What a nanobody needs to hold onto a DUF2249 domain protein

The target is a DUF2249 domain-containing protein from Eubacteriales, and the binder is a nanobody of 114 residues. Every pose and ranking here comes from a structure prediction model, and nothing has been tested at the bench.

Target sequence: MSYENWKGKAQWFQTMDVRHIQGSFFEGLKKRAEALEVGEGLHIIQTFEPHPLYAVMEGLGYEHHTEQRGEAEFHVWFCRVEKKEGDSSAPFKPLALLNYPMIKVSASVR

Starting nanobody: DVQLQESGGGLVQAGGSLRLSCAASGSIDDFYQVGWWRQAPGKEREFVARILIDGSTKLADSVKGRFTISIDSAENTLALQMNRLKPEDTAVYYCFANLFNNYWGQGTQVTVSS

The two are predicted to dock like this:
Amino acid sequence: MSYENWKGKAQWFQTMDVRHIQGSFFEGLKKRAEALEVGEGLHIIQTFEPHPLYAVMEGLGYEHHTEQRGEAEFHVWFCRVEKKEGDSSAPFKPLALLNYPMIKVSASVR
Amino acid sequence: DVQLQESGGGLVQAGGSLRLSCAASGSIDDFYQVGWWRQAPGKEREFVARILIDGSTKLADSVKGRFTISIDSAENTLALQMNRLKPEDTAVYYCFANLFNNYWGQGTQVTVSS
């Protein structure tokens, strides 16, 4: 919806800077997002615009606002604006994966 | 989990060329993007090039016209062709991939002598 409706709260959202994290942070982020109430949110700093994450968070009832503050510095604020009916009882379905072709990078293991 | 391994680095004279490759191993999942970053001594890691799952590419301004990023679908490797190398391209080059989680390679040294 509109970032203007929750912009004043976004400055207080907890920040997760994930730009150089090796490995898994997503499960923790998702669990936190599932636990937040309407009006609460997260501030994520990433090296690229994280389009797949937008769909995950939308499925949990979040709006987002993204600002690029450098060539590889994207700030995304997610605010929960509703709780979706199925969030508490069913696994999240990643709609973003259905809309993006996948690229695999693989080779023989040494 | 996923492990990325770079290869193709080395010492080259200014004006020369190198081709870097990145291979993935372990539990290979689909990725949203794959790319290259580099880090010179005493500097922050900086973006070089990336490919998104829709095939679109982006290169840093400092390497446009000299570097080409590609995916070798037969080998399932990410490649970086580096032409007209300059001493300022000297750095450790890291392969990077992600969908939700971030995966970094261990890095390969590229040294360009004048």

Numbering is sequential along each chain, not an antibody scheme. The starting design sits on the target with CDR3 doing most of the work. Binder Phe100 packs on the target's Phe26, Pro52 and Val56. Next to it, Asn101 and Asn102 use their side chains to hydrogen-bond the backbone of the target's loop 18–26, and Asn102 also reaches the side chain of Gln46. In CDR1, Tyr32 lies on target Phe48, His51 and Pro52, Phe31 packs on Val105, and Asp30 forms a salt bridge with Lys104. Framework residues Trp37, Arg45, Phe47 and Trp104 add contacts at the edge. Each variant below is compared with the baseline, meaning the best design so far.

1. The variant is Gln33→Val/Asn101→Asp. Gln33 packs on target Phe48, while Asn101 packs on Gly23 and Ser24 and hydrogen-bonds the backbone of Phe25 and Phe26. It comes out ahead in the prediction and becomes the baseline. Val33 still packs on Phe48. Asp101 keeps both backbone bonds and adds one to Ser24, a likely benefit of its charged, strongly hydrogen-bonding side chain, though the two substitutions aren't separated.

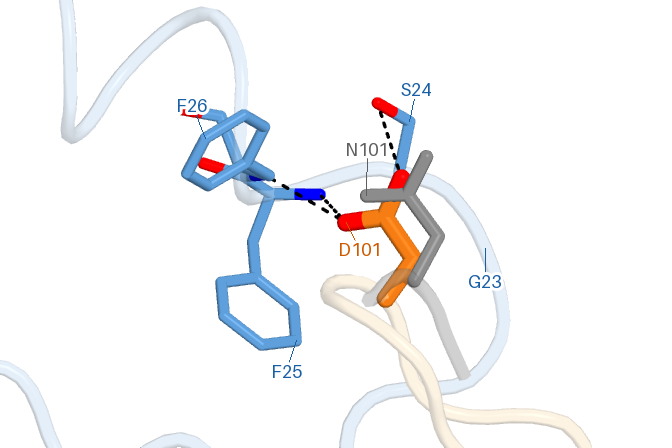
Asn101→Asp in close-up, with the old side chain gray, the new one orange and the target's Gly23, Ser24, Phe25 and Phe26 blue. Throughout, dashed lines are the polar contacts of just the one model drawn; only those that persist from model to model count as bonds in the text.

2. The next variant is Asp30→Asn/Leu99→Arg. In the current baseline, Asp30 has no lasting contact and Leu99 only grazes the target's Pro52 and Leu95. The variant falls far behind in the prediction, and the model can't place it reliably, so there are no new contacts to read. A plausible problem is the charge Arg99 brings to a greasy patch, but Asn30 changes alongside it. The baseline stays.

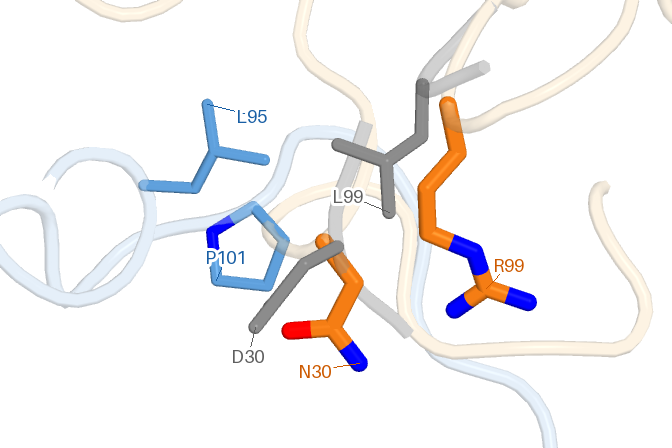
Leu99→Arg and Asp30→Asn, laid onto the earlier design's pose, with the target's Leu95 and Pro101.

3. Here the substitutions are Asp29→Trp/Tyr32→Phe. Asp29 touches nothing steadily, and Tyr32 packs on target Phe48, His51 and Pro52. The prediction puts this variant level with the baseline, which is kept. Phe32 holds all three contacts and adds target Leu97, whereas Trp29 finds no steady partner. The pose shifts, and Trp37 loses target Ala72. The ring at position 32 seems to matter more than its hydroxyl.

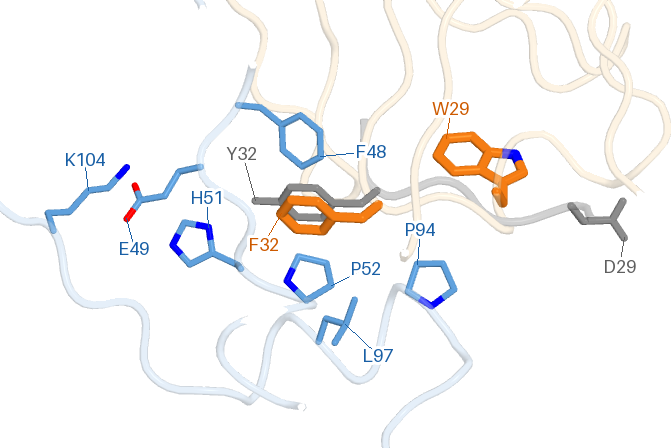
Tyr32→Phe and Asp29→Trp, with the target's Phe48, Glu49, His51, Pro52, Pro94, Leu97 and Lys104.

4. This variant is Phe100→Leu/Asn102→Val. Phe100 packs on the target's Phe26, Pro52, Val56 and Phe92. Asn102 hydrogen-bonds the backbone of Val18 and the side chain of Gln46, and packs on Phe25. The pair comes out far behind in the prediction, without a trustworthy pose, and is dropped. Val's side chain can't hydrogen-bond, and Leu is smaller than Phe and not aromatic. Either loss could contribute.

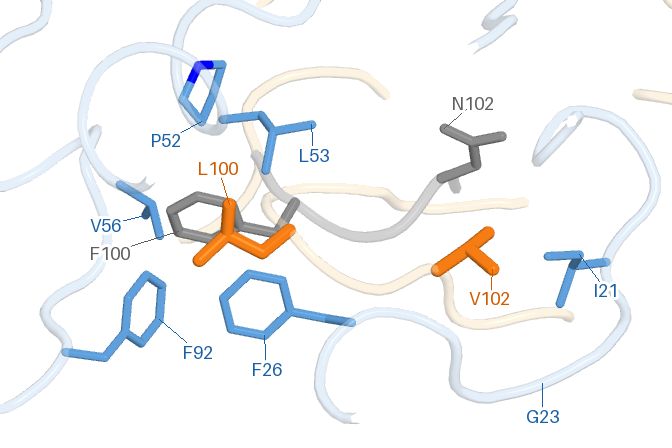
Phe100→Leu and Asn102→Val, with the target's Ile21, Gly23, Phe26, Pro52, Leu53, Val56 and Phe92.

5. Phe31→Tyr/Tyr32→Ile changes two neighbours in CDR1. Phe31 makes only slight contact with target Ile103; Tyr32 covers Phe48, His51 and Pro52. In the prediction the variant lands far behind, with no dependable placement, so the baseline stands. Ile32 is greasy but has no ring to lay on Phe48 and His51, a likely weakness, though Tyr31 can't be cleared.

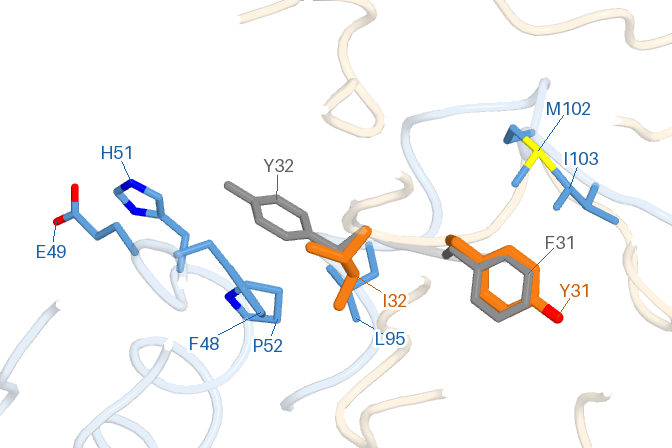
Tyr32→Ile and Phe31→Tyr, laid onto the earlier design's pose, with the target's Phe48, Glu49, His51, Pro52, Leu95, Met102 and Ile103.

6. Asn98→Asp/Asn102→Arg puts two charges into CDR3. Asn98 packs on target Phe48, and Asn102 holds the Val18 backbone, Gln46 and Phe25. The result is far behind in the prediction, again with no pose to rely on, and the baseline is unchanged. Arg102 is much longer than Asn and charged, so it probably fits poorly where Asn102 sat, but Asp98 may share the blame.

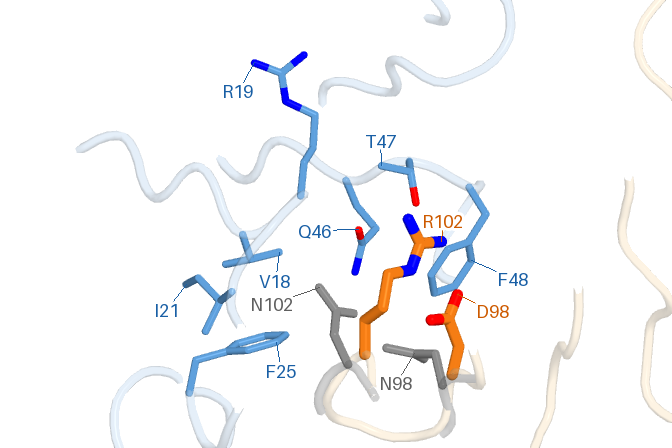
Asn102→Arg and Asn98→Asp, laid onto the earlier design's pose, with the target's Val18, Arg19, Ile21, Phe25, Gln46, Thr47 and Phe48.

7. In Leu99→Phe/Asn102→Thr, Leu99 starts with faint contact to target Pro52 and Leu95, and Asn102 with its bonds to the Val18 backbone and Gln46 plus packing on Phe25. This one comes out behind in the prediction, though not by the widest margin, and isn't carried forward. Its pose is unclear. Thr is polar but lacks Asn's amide, so it may not replace those bonds; Phe99 can't be judged separately.

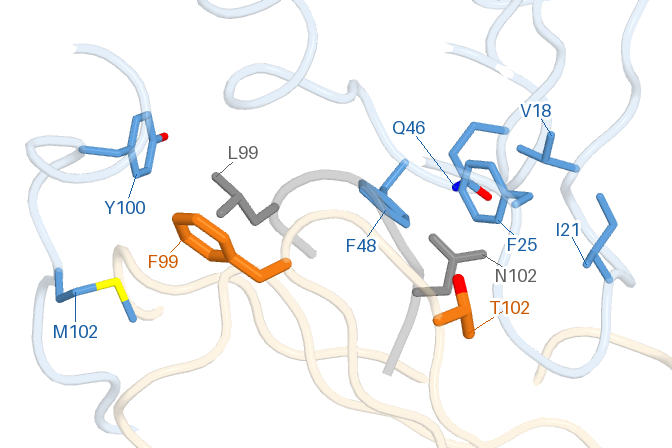
Asn102→Thr and Leu99→Phe, with the target's Val18, Ile21, Phe25, Gln46, Phe48, Tyr100 and Met102.

8. Ile53→Phe/Asp101→Phe places two large rings. Ile53 in CDR2 packs on target Leu98, and Asp101 hydrogen-bonds Ser24 and the backbone of Phe25 and Phe26. The variant is far behind in the prediction, with no settled pose, and the baseline remains. Phe101 has no polar group with which to keep Asp101's hydrogen bonds, which probably hurts; the effect of Phe53 is unresolved.

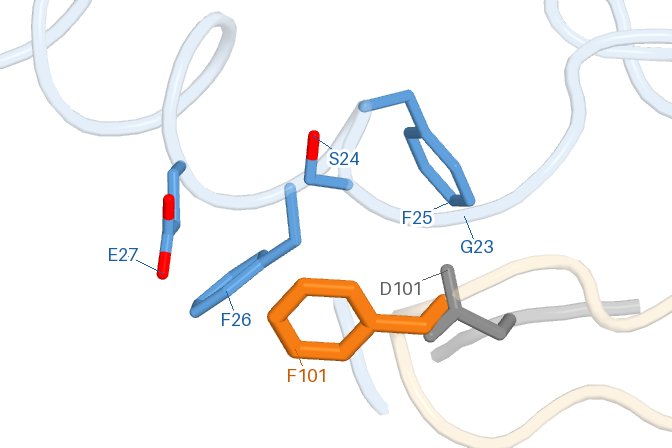
Asp101→Phe, with the target's Gly23, Ser24, Phe25, Phe26 and Glu27.

9. Asp54→Ile/Asn102→Phe joins a CDR2 position with no steady target contact to Asn102, which bonds the Val18 backbone and Gln46 and packs on Phe25. The prediction places it far behind and gives no reliable pose, so it's set aside. Phe102 can't make side-chain hydrogen bonds, a likely cost at this spot, although Ile54 isn't tested alone.

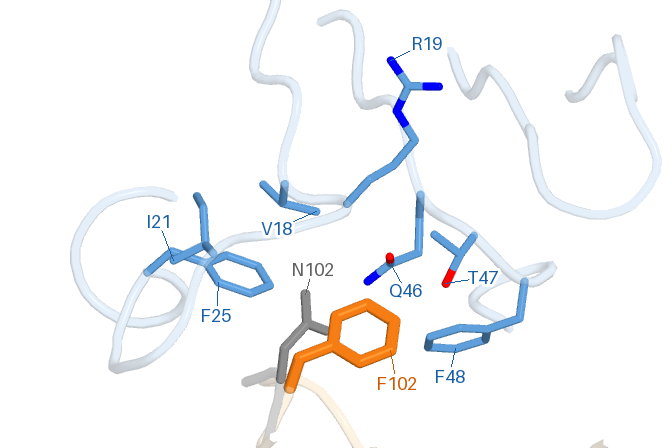
Asn102→Phe, laid onto the earlier design's pose, with the target's Val18, Arg19, Ile21, Phe25, Gln46, Thr47 and Phe48.

10. This variant is Leu52→Ile/Asn98→Gly. Leu52 has no steady target contact, and Asn98 packs on target Phe48. It comes out far ahead in the prediction and is the new baseline. Oddly, Gly98 touches Phe48 less than Asn did, and Ile52 only brushes Ile103. The gains are elsewhere: Val34 packs on Ile103, Ile53 on Met102 and Leu99 on Pro52. Tiny, flexible Gly may let CDR3 settle better, but Ile52 could also contribute.

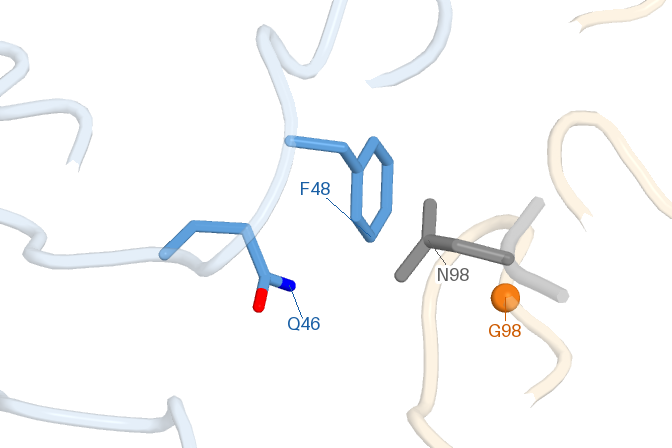
Asn98→Gly, with the target's Gln46 and Phe48.

11. Asp101→Ile/Asn102→Thr alters both polar residues at the loop. Asp101 bonds Ser24 and the backbone of Phe25 and Phe26; Asn102 bonds the Val18 backbone and Gln46. The variant drops far behind in the prediction and has no credible pose, leaving the baseline in place. Ile101 can't hydrogen-bond through its side chain, so lost polar contacts are the likeliest reason.

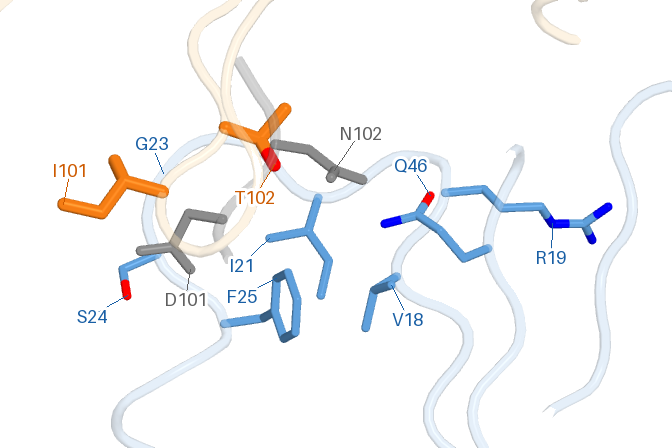
Asn102→Thr and Asp101→Ile, with the target's Val18, Arg19, Ile21, Gly23, Ser24, Phe25 and Gln46.

12. Phe31→Gly/Gly98→Ser follows. Phe31 now pairs backbone to backbone with target Ile103 and packs on Val105, while Gly98 only skims Phe48. The variant comes out behind in the prediction, and the baseline holds. Ser98 packs on Phe48, and Asn102 and Trp104 gain backbone bonds to Gly23 and Gln22. But Gly31 merely grazes Met102 and Ile103, and Asp101 loses its bond to Ser24. Gly has no side chain to replace Phe31's packing, which may outweigh the gains.

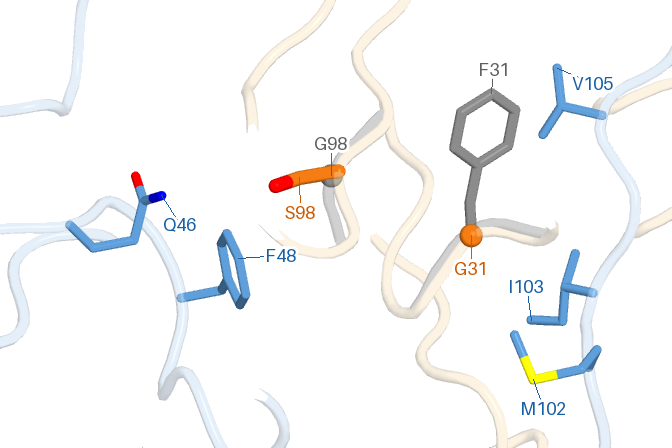
Phe31→Gly and Gly98→Ser, with the target's Gln46, Phe48, Met102, Ile103 and Val105.

13. Ile28→Lys/Asp30→Leu works at the edge of CDR1. Ile28 has light contact with target Val105 and Ala107, and Asp30 with Met102 and Ile103. This variant ends level with the baseline in the prediction and isn't adopted. Leu30 packs on Met102 and Lys104, and Asp29 gains a backbone pairing with Val105, but Lys28 loses its touch. The contacts don't explain why the additions bring no gain.

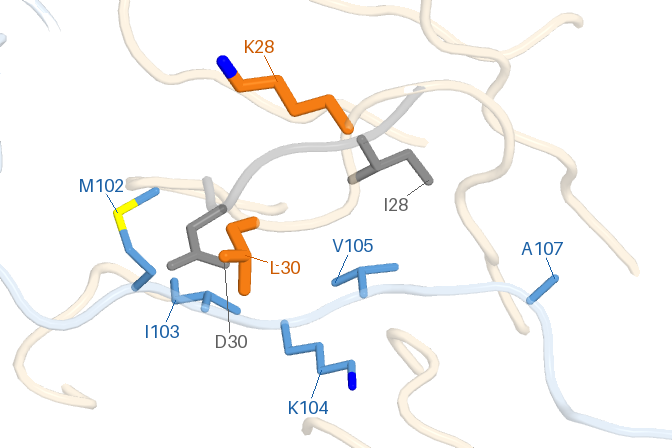
Asp30→Leu and Ile28→Lys, with the target's Met102, Ile103, Lys104, Val105 and Ala107.

14. Phe100→Val/Asp101→Trp changes two central CDR3 residues. Phe100 packs on target Phe26, Pro52 and Val56; Asp101 bonds Ser24 and the backbone of Phe25 and Phe26. It's far behind in the prediction, and the baseline stays. Val100 still reaches Phe26, Pro52 and Phe92, but Trp101 only packs on Ser24. New bonds from Asn102 and Trp104 don't rescue it. Losing Asp101's hydrogen bonds probably matters, perhaps along with Val100's smaller bulk.

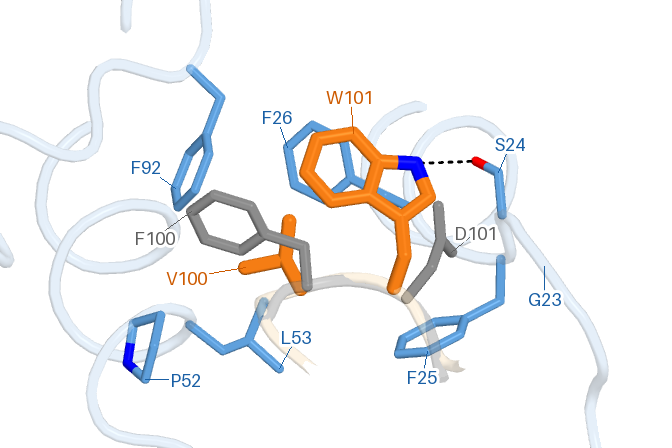
Phe100→Val and Asp101→Trp, with the target's Gly23, Ser24, Phe25, Phe26, Pro52, Leu53 and Phe92.

15. Asp101→Ile/Asn102→Leu makes both loop-binding positions greasy. The residues replaced supply the bonds to target Ser24, Gln46 and the backbone of Val18, Phe25 and Phe26. The outcome is far behind in the prediction, with the pose unresolved, so nothing is carried forward. Neither new side chain can hydrogen-bond, which fits the result without dividing the blame.

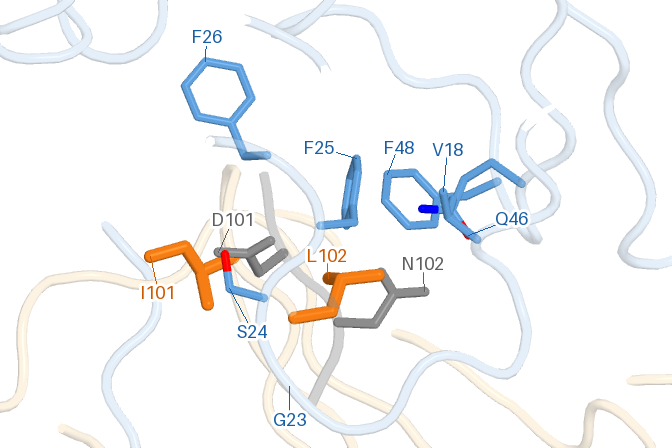
Asn102→Leu and Asp101→Ile, with the target's Val18, Gly23, Ser24, Phe25, Phe26, Gln46 and Phe48.

16. In Tyr32→Phe/Phe100→Ser, Tyr32 packs on target Phe48, His51 and Pro52, and Phe100 on Phe26, Pro52 and Val56. The variant comes out behind in the prediction and is left out. Phe32 keeps its contacts and adds target Tyr100, while Ser100 retains only Phe26 and the pose shifts. Small, polar Ser is a poor filler for a greasy pocket, and it's the likelier culprit, since Phe32 came out level in variant 3.

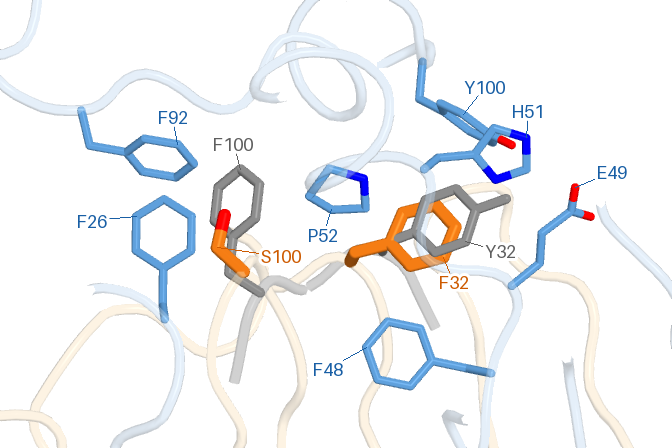
Tyr32→Phe and Phe100→Ser, with the target's Phe26, Phe48, Glu49, His51, Pro52, Phe92 and Tyr100.

17. Tyr32→Ser/Asn102→Leu removes the CDR1 ring that packs on target Phe48, His51 and Pro52, and the Asn that bonds Gln46 and the Val18 backbone. It comes out far behind in the prediction, with no firm pose, and the baseline is retained. Ser32 is too small to cover what Tyr covered, and Leu102 can't hydrogen-bond; either may be responsible.

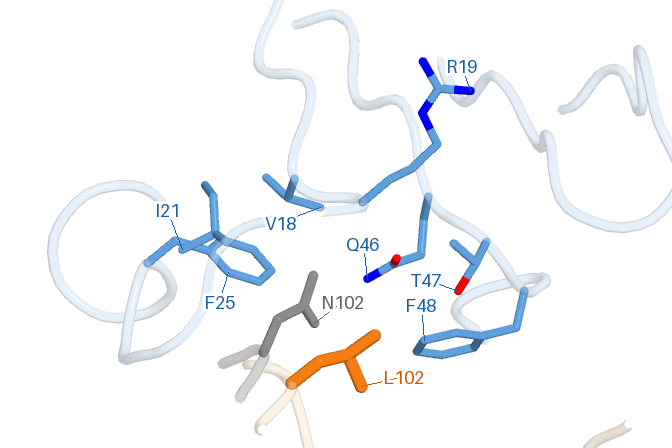
Asn102→Leu, with the target's Val18, Arg19, Ile21, Phe25, Gln46, Thr47 and Phe48.

18. Phe31→Met/Asn102→Val again pairs CDR1 with position 102. Phe31 packs on target Val105 and pairs with the Ile103 backbone; Asn102 has its usual bonds to Gln46 and the Val18 backbone. The variant is far behind in the prediction, so the baseline stays. The pose shifts, Met31 has no steady contact, and Val102 packs only on Phe48. Val's inability to hydrogen-bond is one likely factor.

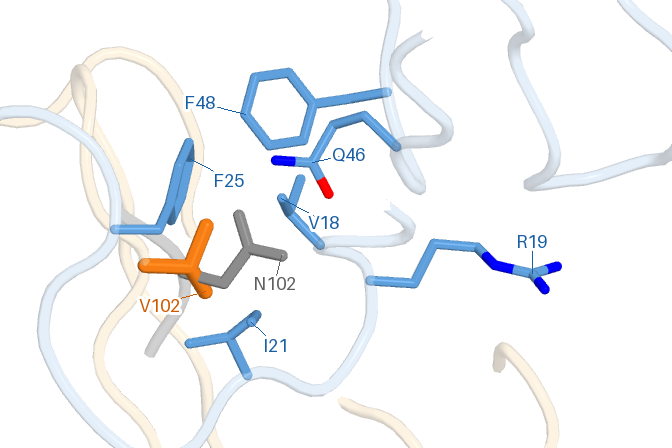
Asn102→Val, with the target's Val18, Arg19, Ile21, Phe25, Gln46 and Phe48.

19. Asp54→Ala/Leu99→Tyr pairs a CDR2 residue that has no steady contact with Leu99, which packs on target Pro52. It comes out ahead in the prediction and becomes the baseline. Tyr99 packs on both Pro52 and Pro94, and after a shift in pose Arg50 hydrogen-bonds the Glu71 backbone. Val34 and Ile53 lose their contacts with Ile103 and Met102. Tyr's larger aromatic surface suits the two prolines, but Ala54's share is unknown.

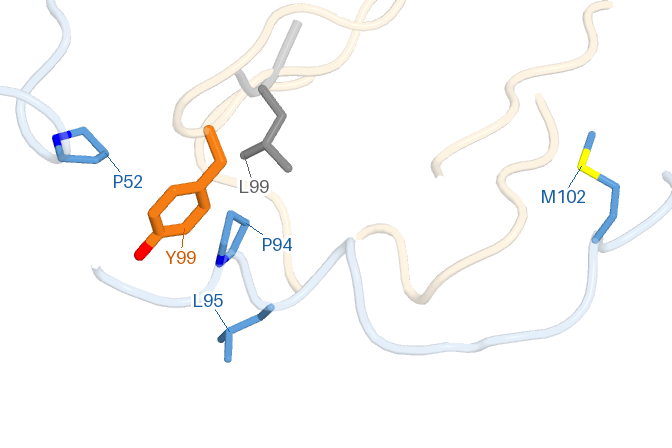
Leu99→Tyr, with the target's Pro52, Pro94, Leu95 and Met102.

The best design overall is this last baseline, which comes out far ahead of the start in the prediction. It carries Gln33→Val, Leu52→Ile, Asp54→Ala, Asn98→Gly, Leu99→Tyr and Asn101→Asp.

Final nanobody: DVQLQESGGGLVQAGGSLRLSCAASGSIDDFYVVGWWRQAPGKEREFVARIIIAGSTKLADSVKGRFTISIDSAENTLALQMNRLKPEDTAVYYCFAGYFDNYWGQGTQVTVSS

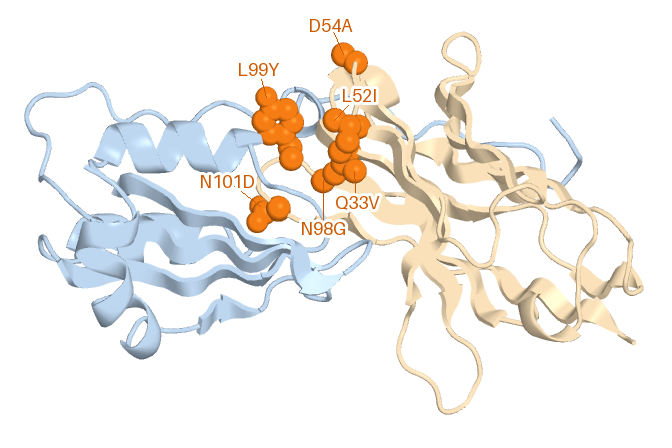
The whole final complex, with the target pale blue, the binder pale orange and the side chains that differ from the start as orange spheres.

What does this target want from a binder? The predictions favor a CDR3 that combines a greasy anchor with polar neighbours. Position 100 should be a large aromatic: Phe fills the pocket formed by target Phe26, Pro52, Val56 and Phe92, and Leu, Val and Ser all appear in variants that fall behind. Position 101 favors Asp, which binds Ser24 and the nearby backbone; Phe, Ile and Trp all do badly there. Position 102 favors Asn, bonded to Gln46 and the loop backbone. Val, Arg, Thr, Phe and Leu all fail in its place, though always with a second substitution.

Around that core, position 32 wants an aromatic ring against Phe48, His51 and Pro52. Phe appears to serve about as well as Tyr, while Ile and Ser sit in losing pairs. Tyr at 99 suits Pro52 and Pro94, whereas Arg there is best avoided. Gly at 98 appears in the largest single gain, but its partner Ile52 leaves the credit open. Phe31 is worth keeping for now, since Tyr, Gly and Met all come out behind in company.

The main things to avoid are greasy side chains at 101 and 102, and small ones at 100. Extra contacts at the CDR1 edge, as with Leu30, don't reliably help. One loose end is binder Asp61, which sits near target Glu71 with the same charge and hasn't been varied. Because every variant carries two substitutions, testing them singly would be the natural next step.